User: The target is a PaaI family thioesterase from Sphingomonadales: MALTPYAQALGIEIDHDEAGEPVLRVDYSNRVAGRPGFLHGGAMSGLMEMAGFAALQAELTRRGESMRLKPVNIQVEFMRGGTEQVTFAKGSVTRAGRRVALVNAEAWQDDRSKPIALAQIKVLLIPAE

The starting antibody Fv is: VH: EVQLVESGGGLVQPGGSLRLSCAASGFTSGYPRYHWVRQAPGKGLEWVGLIRLDQGDIIYDPKFQDRATISADNSKNTAYLQMNSLRAEDTAVYYCARRYTLLTEYWGQGTLVTVSS VL: DIQMTQSPSSLSASVGDRVTITCRASRDIFKNLNWYQQKPGKAPKVLIYYANRLGEGVPSRFSGSGSGTDYTLTISSLQPEDFATYYCLQEQKHRWTFGQGTKVEIK

Predicted complex (target, then binder):
Amino acid sequence: MALTPYAQALGIEIDHDEAGEPVLRVDYSNRVAGRPGFLHGGAMSGLMEMAGFAALQAELTRRGESMRLKPVNIQVEFMRGGTEQVTFAKGSVTRAGRRVALVNAEAWQDDRSKPIALAQIKVLLIPAE
Amino acid sequence: EVQLVESGGGLVQPGGSLRLSCAASGFTSGYPRYHWVRQAPGKGLEWVGLIRLDQGDIIYDPKFQDRATISADNSKNTAYLQMNSLRAEDTAVYYCARRYTLLTEYWGQGTLVTVSS
Amino acid sequence: DIQMTQSPSSLSASVGDRVTITCRASRDIFKNLNWYQQKPGKAPKVLIYYANRLGEGVPSRFSGSGSGTDYTLTISSLQPEDFATYYCLQEQKHRWTFGQGTKVEIK
């Protein structure tokens, strides 16, 4: 999956876990800063959206499907303040139908069992032609 | 088996050039990001630069900017370091390094370049 | 540019000792710090990512800590295979800066 210019401007990168599933990463910098000492909530939300798309693209690729993804809705729950350090995010596809996919995402810093935010994302699946 | 192998080292005369290769195998996921690092005999590690294939950019340490060129060939899973105007102080073992997952990073065993008349 | 100062430059220790190596950045690097081990004639191996995250397959006697400008590598009980040179590395904005290294020798 290619990153958008906006994601690149924030310093968002795609890595993978040991199972080969995409995990997005962003290092802390002034480009993602919110209040002093904290990660911006918008940067956190954008990171999770991209993580959701990466997970969905990986799932569609495994199915041999080529789809354009159009976001419909993203709902974010901010659990804890992000601090001045690296942030990770990973998506998981809960449903991928013919026209609509439902994807969850979580963001974490030090401890994945204590995510700093959660997201639920609805995506339209449009055949690529 | 995940592996990086550097090649292209050897003896070079002052003022000459070198072209090193870093051949990657066994990487099954992720976008390639290759670092070049060198180490003069008995000295510490010195970063030369980076190529990121996911971003399409190349970043150099300023001390090498004028005479180093980093490139890659995706079809061969290989990164390259070209250096020109070599001097005796460029004698070093040259390594490539690539991160594979969040907490794994691979280095080759290095290739020795000796700059001597 | 960010400068990394590593301390001490060398130390002597016995098997079983607790060893501490420090690294100071010239400005805040927001935990973008890795630790490496290098044995003579070998490539460096990464031990610690992001100041405190143990790399794959690295023994648990190695640990990292720190934030801001000050970072520490600790070996809780030194083993014979741990006699090596250790480097810190900062990685902000994808640029790498290594510390000068710390040689750990047999006492």

Where do they meet?

Expert: On a largely acidic surface of strands and loops. Heavy R33 and R52 pair with target E13, heavy L102 rests against target D15, V23 and F88, and light F30 lies against target Y28 and E84. All structures and binding effects here are computed, not measured. Numbering is sequential along each chain; antibody residues are marked heavy or light, and the rest are the target's.

User: Would you expect heavy Q55M to destabilise the complex?

Expert: Yes, it is predicted to be strongly destabilised. In CDR-H2, glutamine only grazes target L3 and Q8, whereas methionine packs against both. That closer contact leaves the loss unexplained.

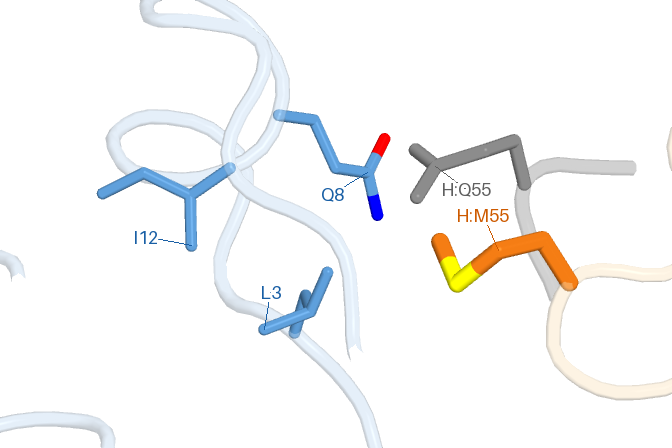
Heavy Q55M near target L3, Q8 and I12, with the old side chain gray, the new one orange and target residues blue. The close-ups each come from a single predicted structure, whose polar contacts are dashed; a bond that most other predictions lack is treated as absent in the text.

User: Say we engineer in light F30I. Gain, loss, or no real change in binding?

Expert: A predicted loss. This CDR-L1 position keeps target Y28 but loses E84, suggesting that isoleucine cannot span both as the ring does. The pose also shifts, and despite new contacts elsewhere, heavy L102 loses its backbone hydrogen bond with target H16.

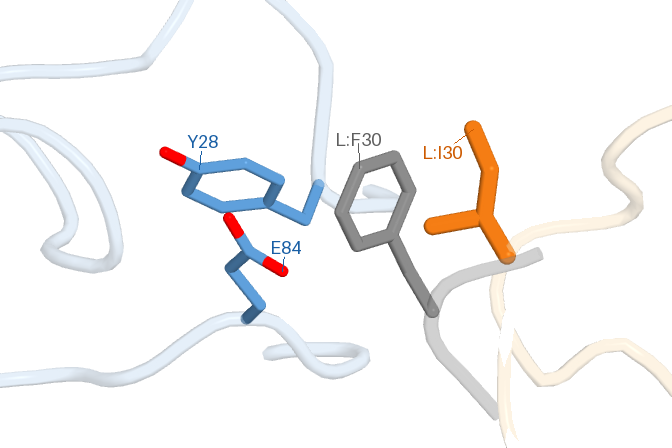
Light F30I near target Y28 and E84.

User: Predict the direction in which light N32Y shifts affinity.

Expert: Downward; predicted affinity drops sharply. The CDR-L1 asparagine just brushes target D27, and the mutant has no reliable pose. There may be too little room for a ring.

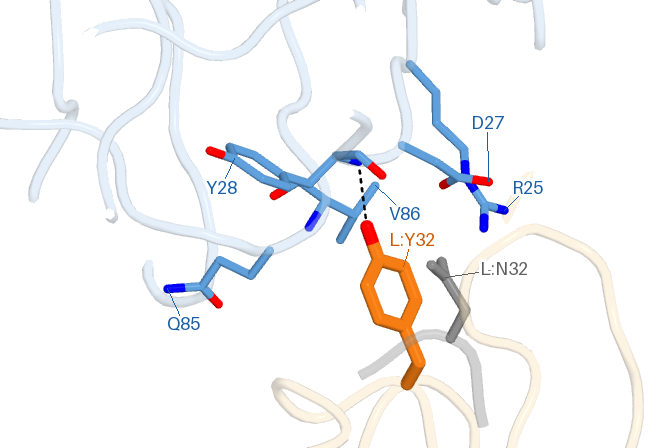
Light N32Y near target R25, D27 and Y28.

User: Would light N32D destabilise the complex?

Expert: Yes, severely, by prediction. Aspartate is about the size of asparagine but puts a negative charge beside target D27, so repulsion is the likely cause.

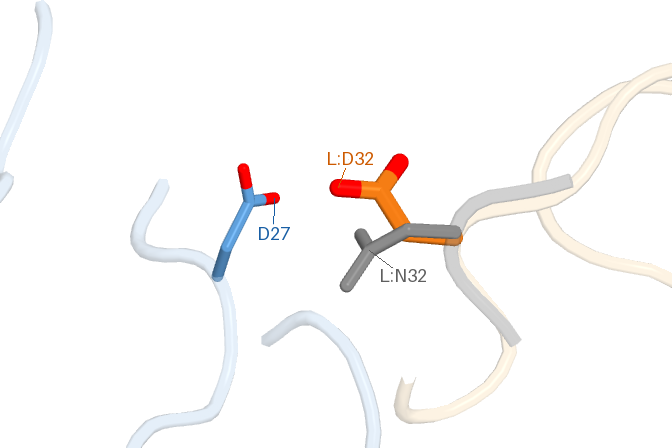
Light N32D beside target D27.

User: Light K31Y with light R53K: gain, loss, or no real change?

Expert: A large predicted loss. In the parent, the best design so far, light K31 packs against target Q85, while light R53 in CDR-L2 touches F88, hydrogen-bonds to the Q109 backbone and pairs with D110. The mutant cannot be placed reliably, and neither substitution can be singled out.

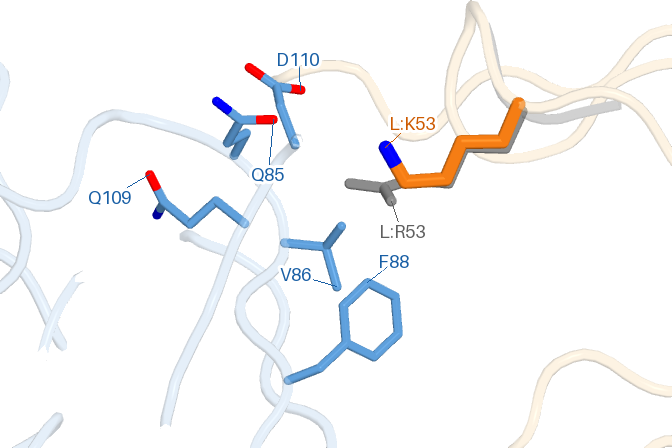
Light R53K laid onto the parent's pose, near target F88, Q109 and D110.

User: Which way does light K31L alone shift affinity?

Expert: Downward; expected affinity falls steeply, and the pose becomes uncertain. Lysine's flexible, charged side chain may suit the polar surroundings of target Q85 better than leucine or tyrosine.

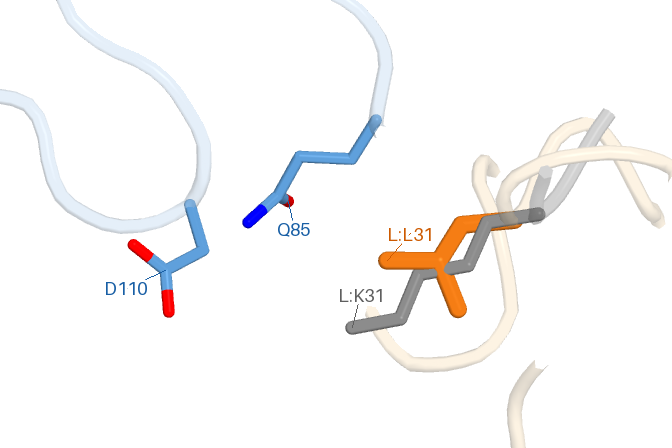
Light K31L near target Q85 and D110.

User: Would you expect heavy Y100F with light F30Y to destabilise the complex?

Expert: No, it is predicted to be stabilised, and this mutant becomes the parent. Heavy Y100 in CDR-H3 has no steady contact, but phenylalanine packs against target D17 and E18. Light Y30 keeps a ring against Y28 and E84. The pose shifts, with heavy R52 trading target E13 for a salt bridge to D15 and a hydrogen bond to the I14 backbone. Either substitution, or both, could be responsible.

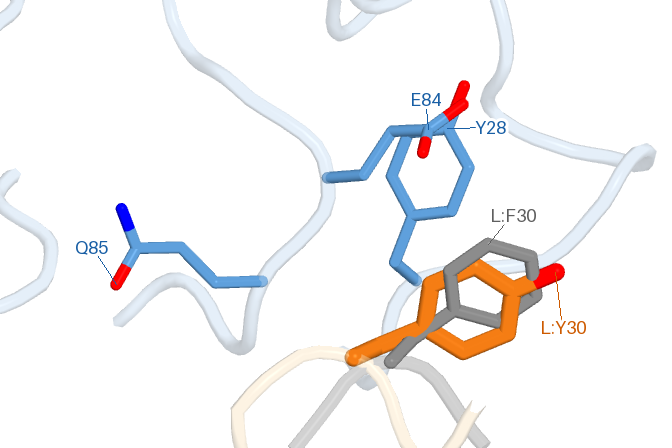
Light F30Y near target Y28, E84 and Q85.

User: Say we add heavy T104I. Gain, loss, or no real change?

Expert: A large predicted loss. The CDR-H3 threonine only skims target E18, and the bulkier, nonpolar isoleucine leaves no dependable pose. So slight a contact does not explain the drop.

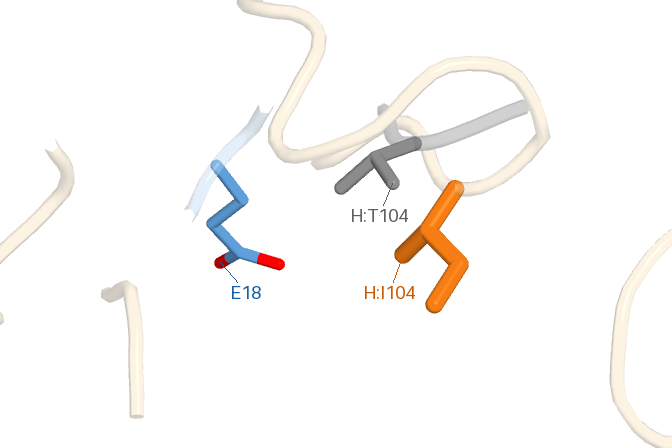
Heavy T104I laid onto the parent's pose, beside target E18.

User: Predict how heavy Y31R with light Y30D shifts affinity.

Expert: Downward; computed affinity drops sharply, with no trustworthy pose. Two rings disappear: heavy Y31 in CDR-H1 from target H16, and light Y30 from Y28 and E84. Aspartate might also repel E84, though the effects cannot be separated.

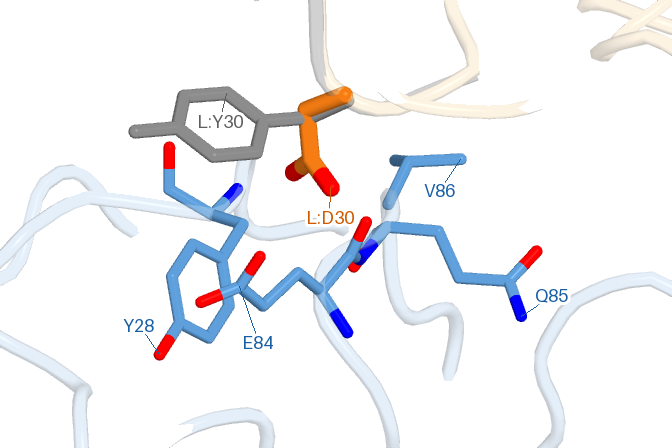
Light Y30D laid onto the parent's pose, near target Y28 and E84.

User: Would heavy L102D with heavy T104V destabilise the complex?

Expert: No, predicted stability stays about the same, and the parent is kept. Leucine sits against hydrophobic target V23, F88 and W108. Aspartate instead contacts D17 and hydrogen-bonds to the E18 backbone, while valine packs more closely on E18. These contacts may offset the lost packing and the nearby like charges.

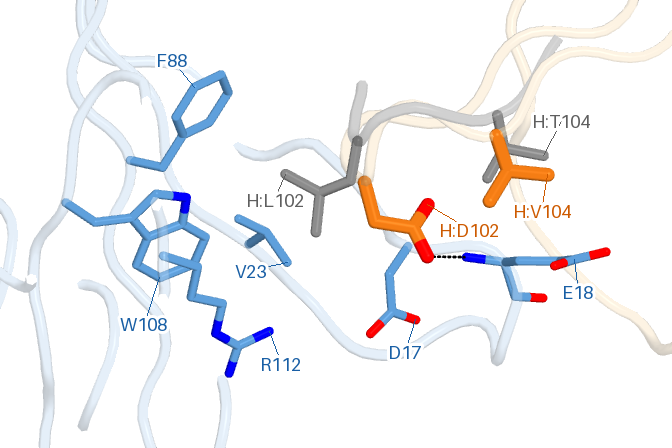
Heavy L102D and T104V near target D17, E18, V23, F88 and W108.

User: Light R53K with light G55A: gain, loss, or no real change?

Expert: A predicted gain, and both CDR-L2 substitutions carry forward. The arginine, paired with target D111 in this parent, gives way to a lysine that hardly reaches D110. Neither glycine nor alanine steadily touches the target, so the contacts do not explain the gain. It does hint that light K31Y is the problem in the earlier pairing.

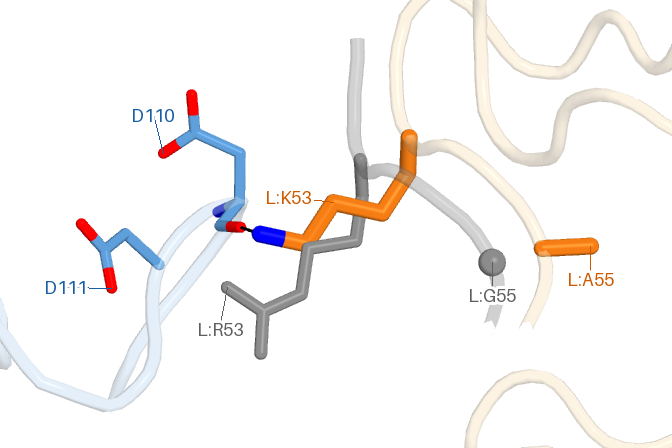
Light R53K and G55A with target D110 and D111.

User: Which way does heavy G30N with light H94L move affinity?

Expert: Downward, and far, in the prediction. Light H94 in CDR-L3 hydrogen-bonds to target E13 and packs against E13 and R25; leucine cannot make that bond and scarcely touches E13. Heavy N30 also loses glycine's faint contacts with H16, D17 and G20. The missing bond is a plausible cause, but is not isolated.

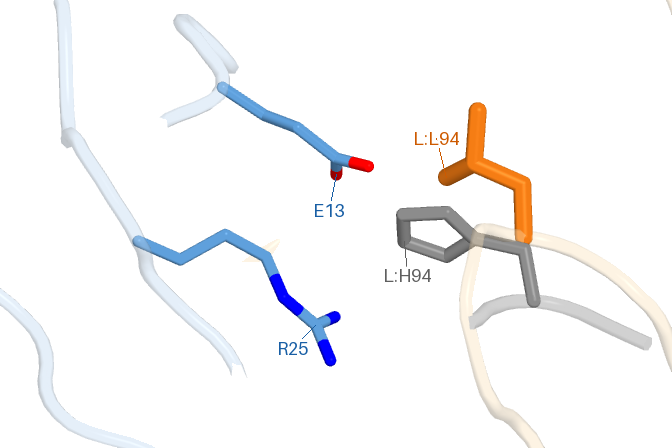
Light H94L near target E13 and R25.

User: Would heavy T104P with light Y30L destabilise the complex?

Expert: Yes, it is predicted to be much less stable, without a reliable pose. Leucine removes the ring lying against target Y28 and E84, while proline may distort CDR-H3 near E18. Either could contribute.

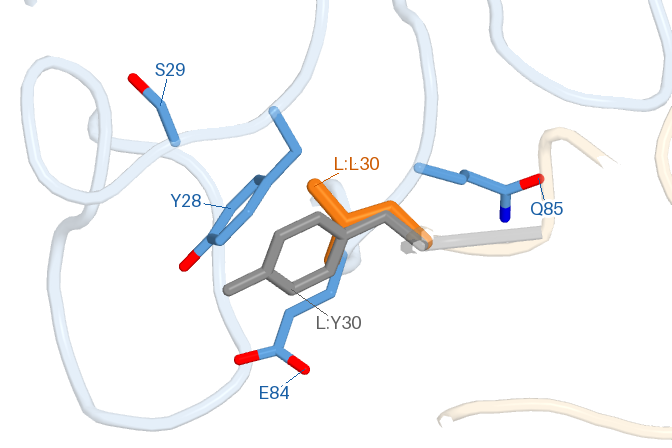
Light Y30L laid onto the parent's pose, near target Y28 and E84.

User: Say we introduce light Q92Y. Gain, loss, or no real change?

Expert: A predicted gain, making this the parent. The CDR-L3 glutamine merely grazes target Y28, whereas tyrosine packs against D27 and hydrogen-bonds to the Y28 backbone. Neighbouring light K93 also gains packing on D27. A broad ring with a polar tip seems to suit this loop.

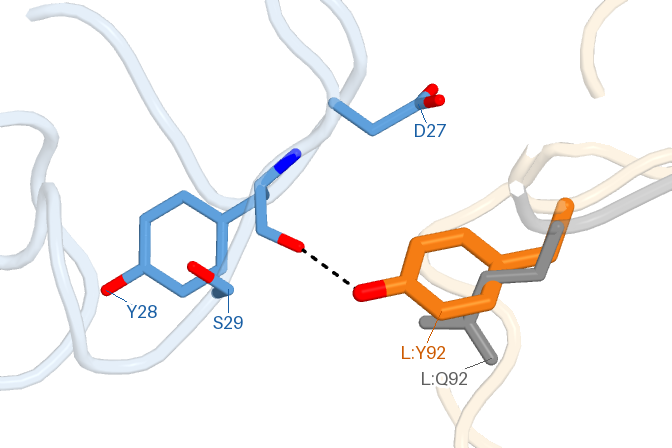
Light Q92Y near target D27, Y28 and S29.

User: Predict the direction for heavy P32G with light Y92E.

Expert: Neither; predicted affinity is about unchanged, so the parent stays. Heavy position 32 has no steady contact either way, and glutamate only brushes target D27 and Y28. Heavy Y31 and L102 gain contacts while others disappear, leaving it unclear why losing the tyrosine is tolerated.

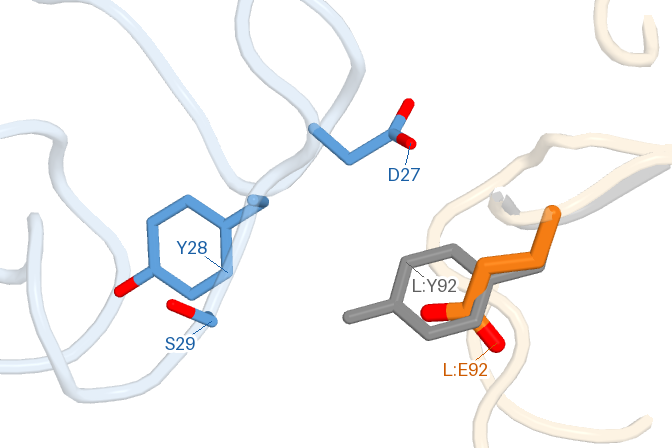
Light Y92E near target D27, Y28 and S29.

User: Would heavy L102H with light Y92F destabilise the complex?

Expert: Yes, it is predicted to be destabilised. The more polar histidine keeps target W108 but loses V23 and F88. Phenylalanine still packs on D27 but, lacking a hydroxyl, makes no bond to Y28, and light K93 lets go of D27. The blame cannot be divided between the substitutions.

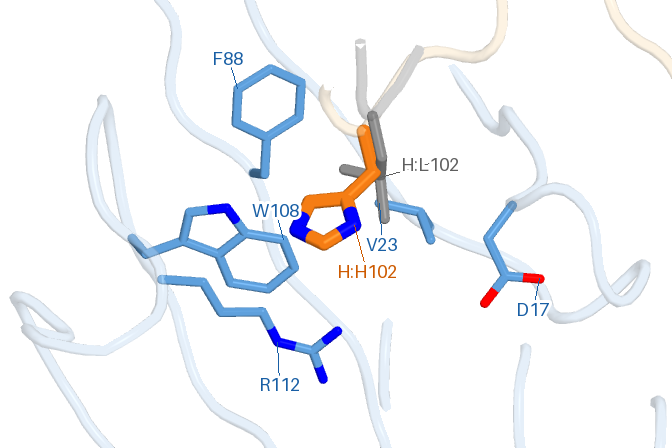
Heavy L102H near target V23, F88 and W108.

User: Which design is best overall?

Expert: The one carrying heavy Y100F and light F30Y, R53K, G55A and Q92Y: VH: EVQLVESGGGLVQPGGSLRLSCAASGFTSGYPRYHWVRQAPGKGLEWVGLIRLDQGDIIYDPKFQDRATISADNSKNTAYLQMNSLRAEDTAVYYCARRFTLLTEYWGQGTLVTVSS VL: DIQMTQSPSSLSASVGDRVTITCRASRDIYKNLNWYQQKPGKAPKVLIYYANKLAEGVPSRFSGSGSGTDYTLTISSLQPEDFATYYCLQEYKHRWTFGQGTKVEIK

It is predicted to bind far better than the start, with a confidently modelled interface.

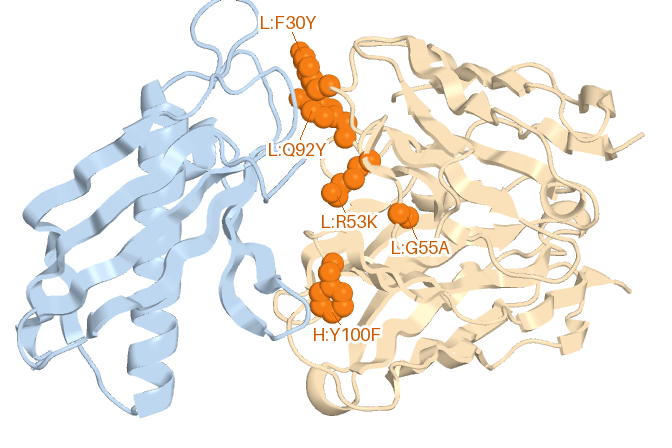
The final complex, with the target pale blue, the binder pale orange and the substituted side chains as orange spheres.

User: What does this target want from a binder?

Expert: The predictions favor aromatic rings at heavy 31 against target H16, heavy 100 against D17 and E18, and light 30 against Y28 and E84, plus tyrosine at light 92 for D27 and the Y28 backbone. Arginines at heavy 33 and 52 and histidine at light 94 complement the acidic E13 and D15 patch, with heavy T101 hydrogen-bonding to D15 and R25. Leucine at heavy 102 covers V23, F88 and W108, although it and light 92 each tolerate an acidic residue in a double mutant.

They disfavor aspartate or tyrosine at light 32, methionine at heavy 55, isoleucine and possibly proline at heavy 104, a hydrophobic replacement for light K31, and losing the ring at light 30.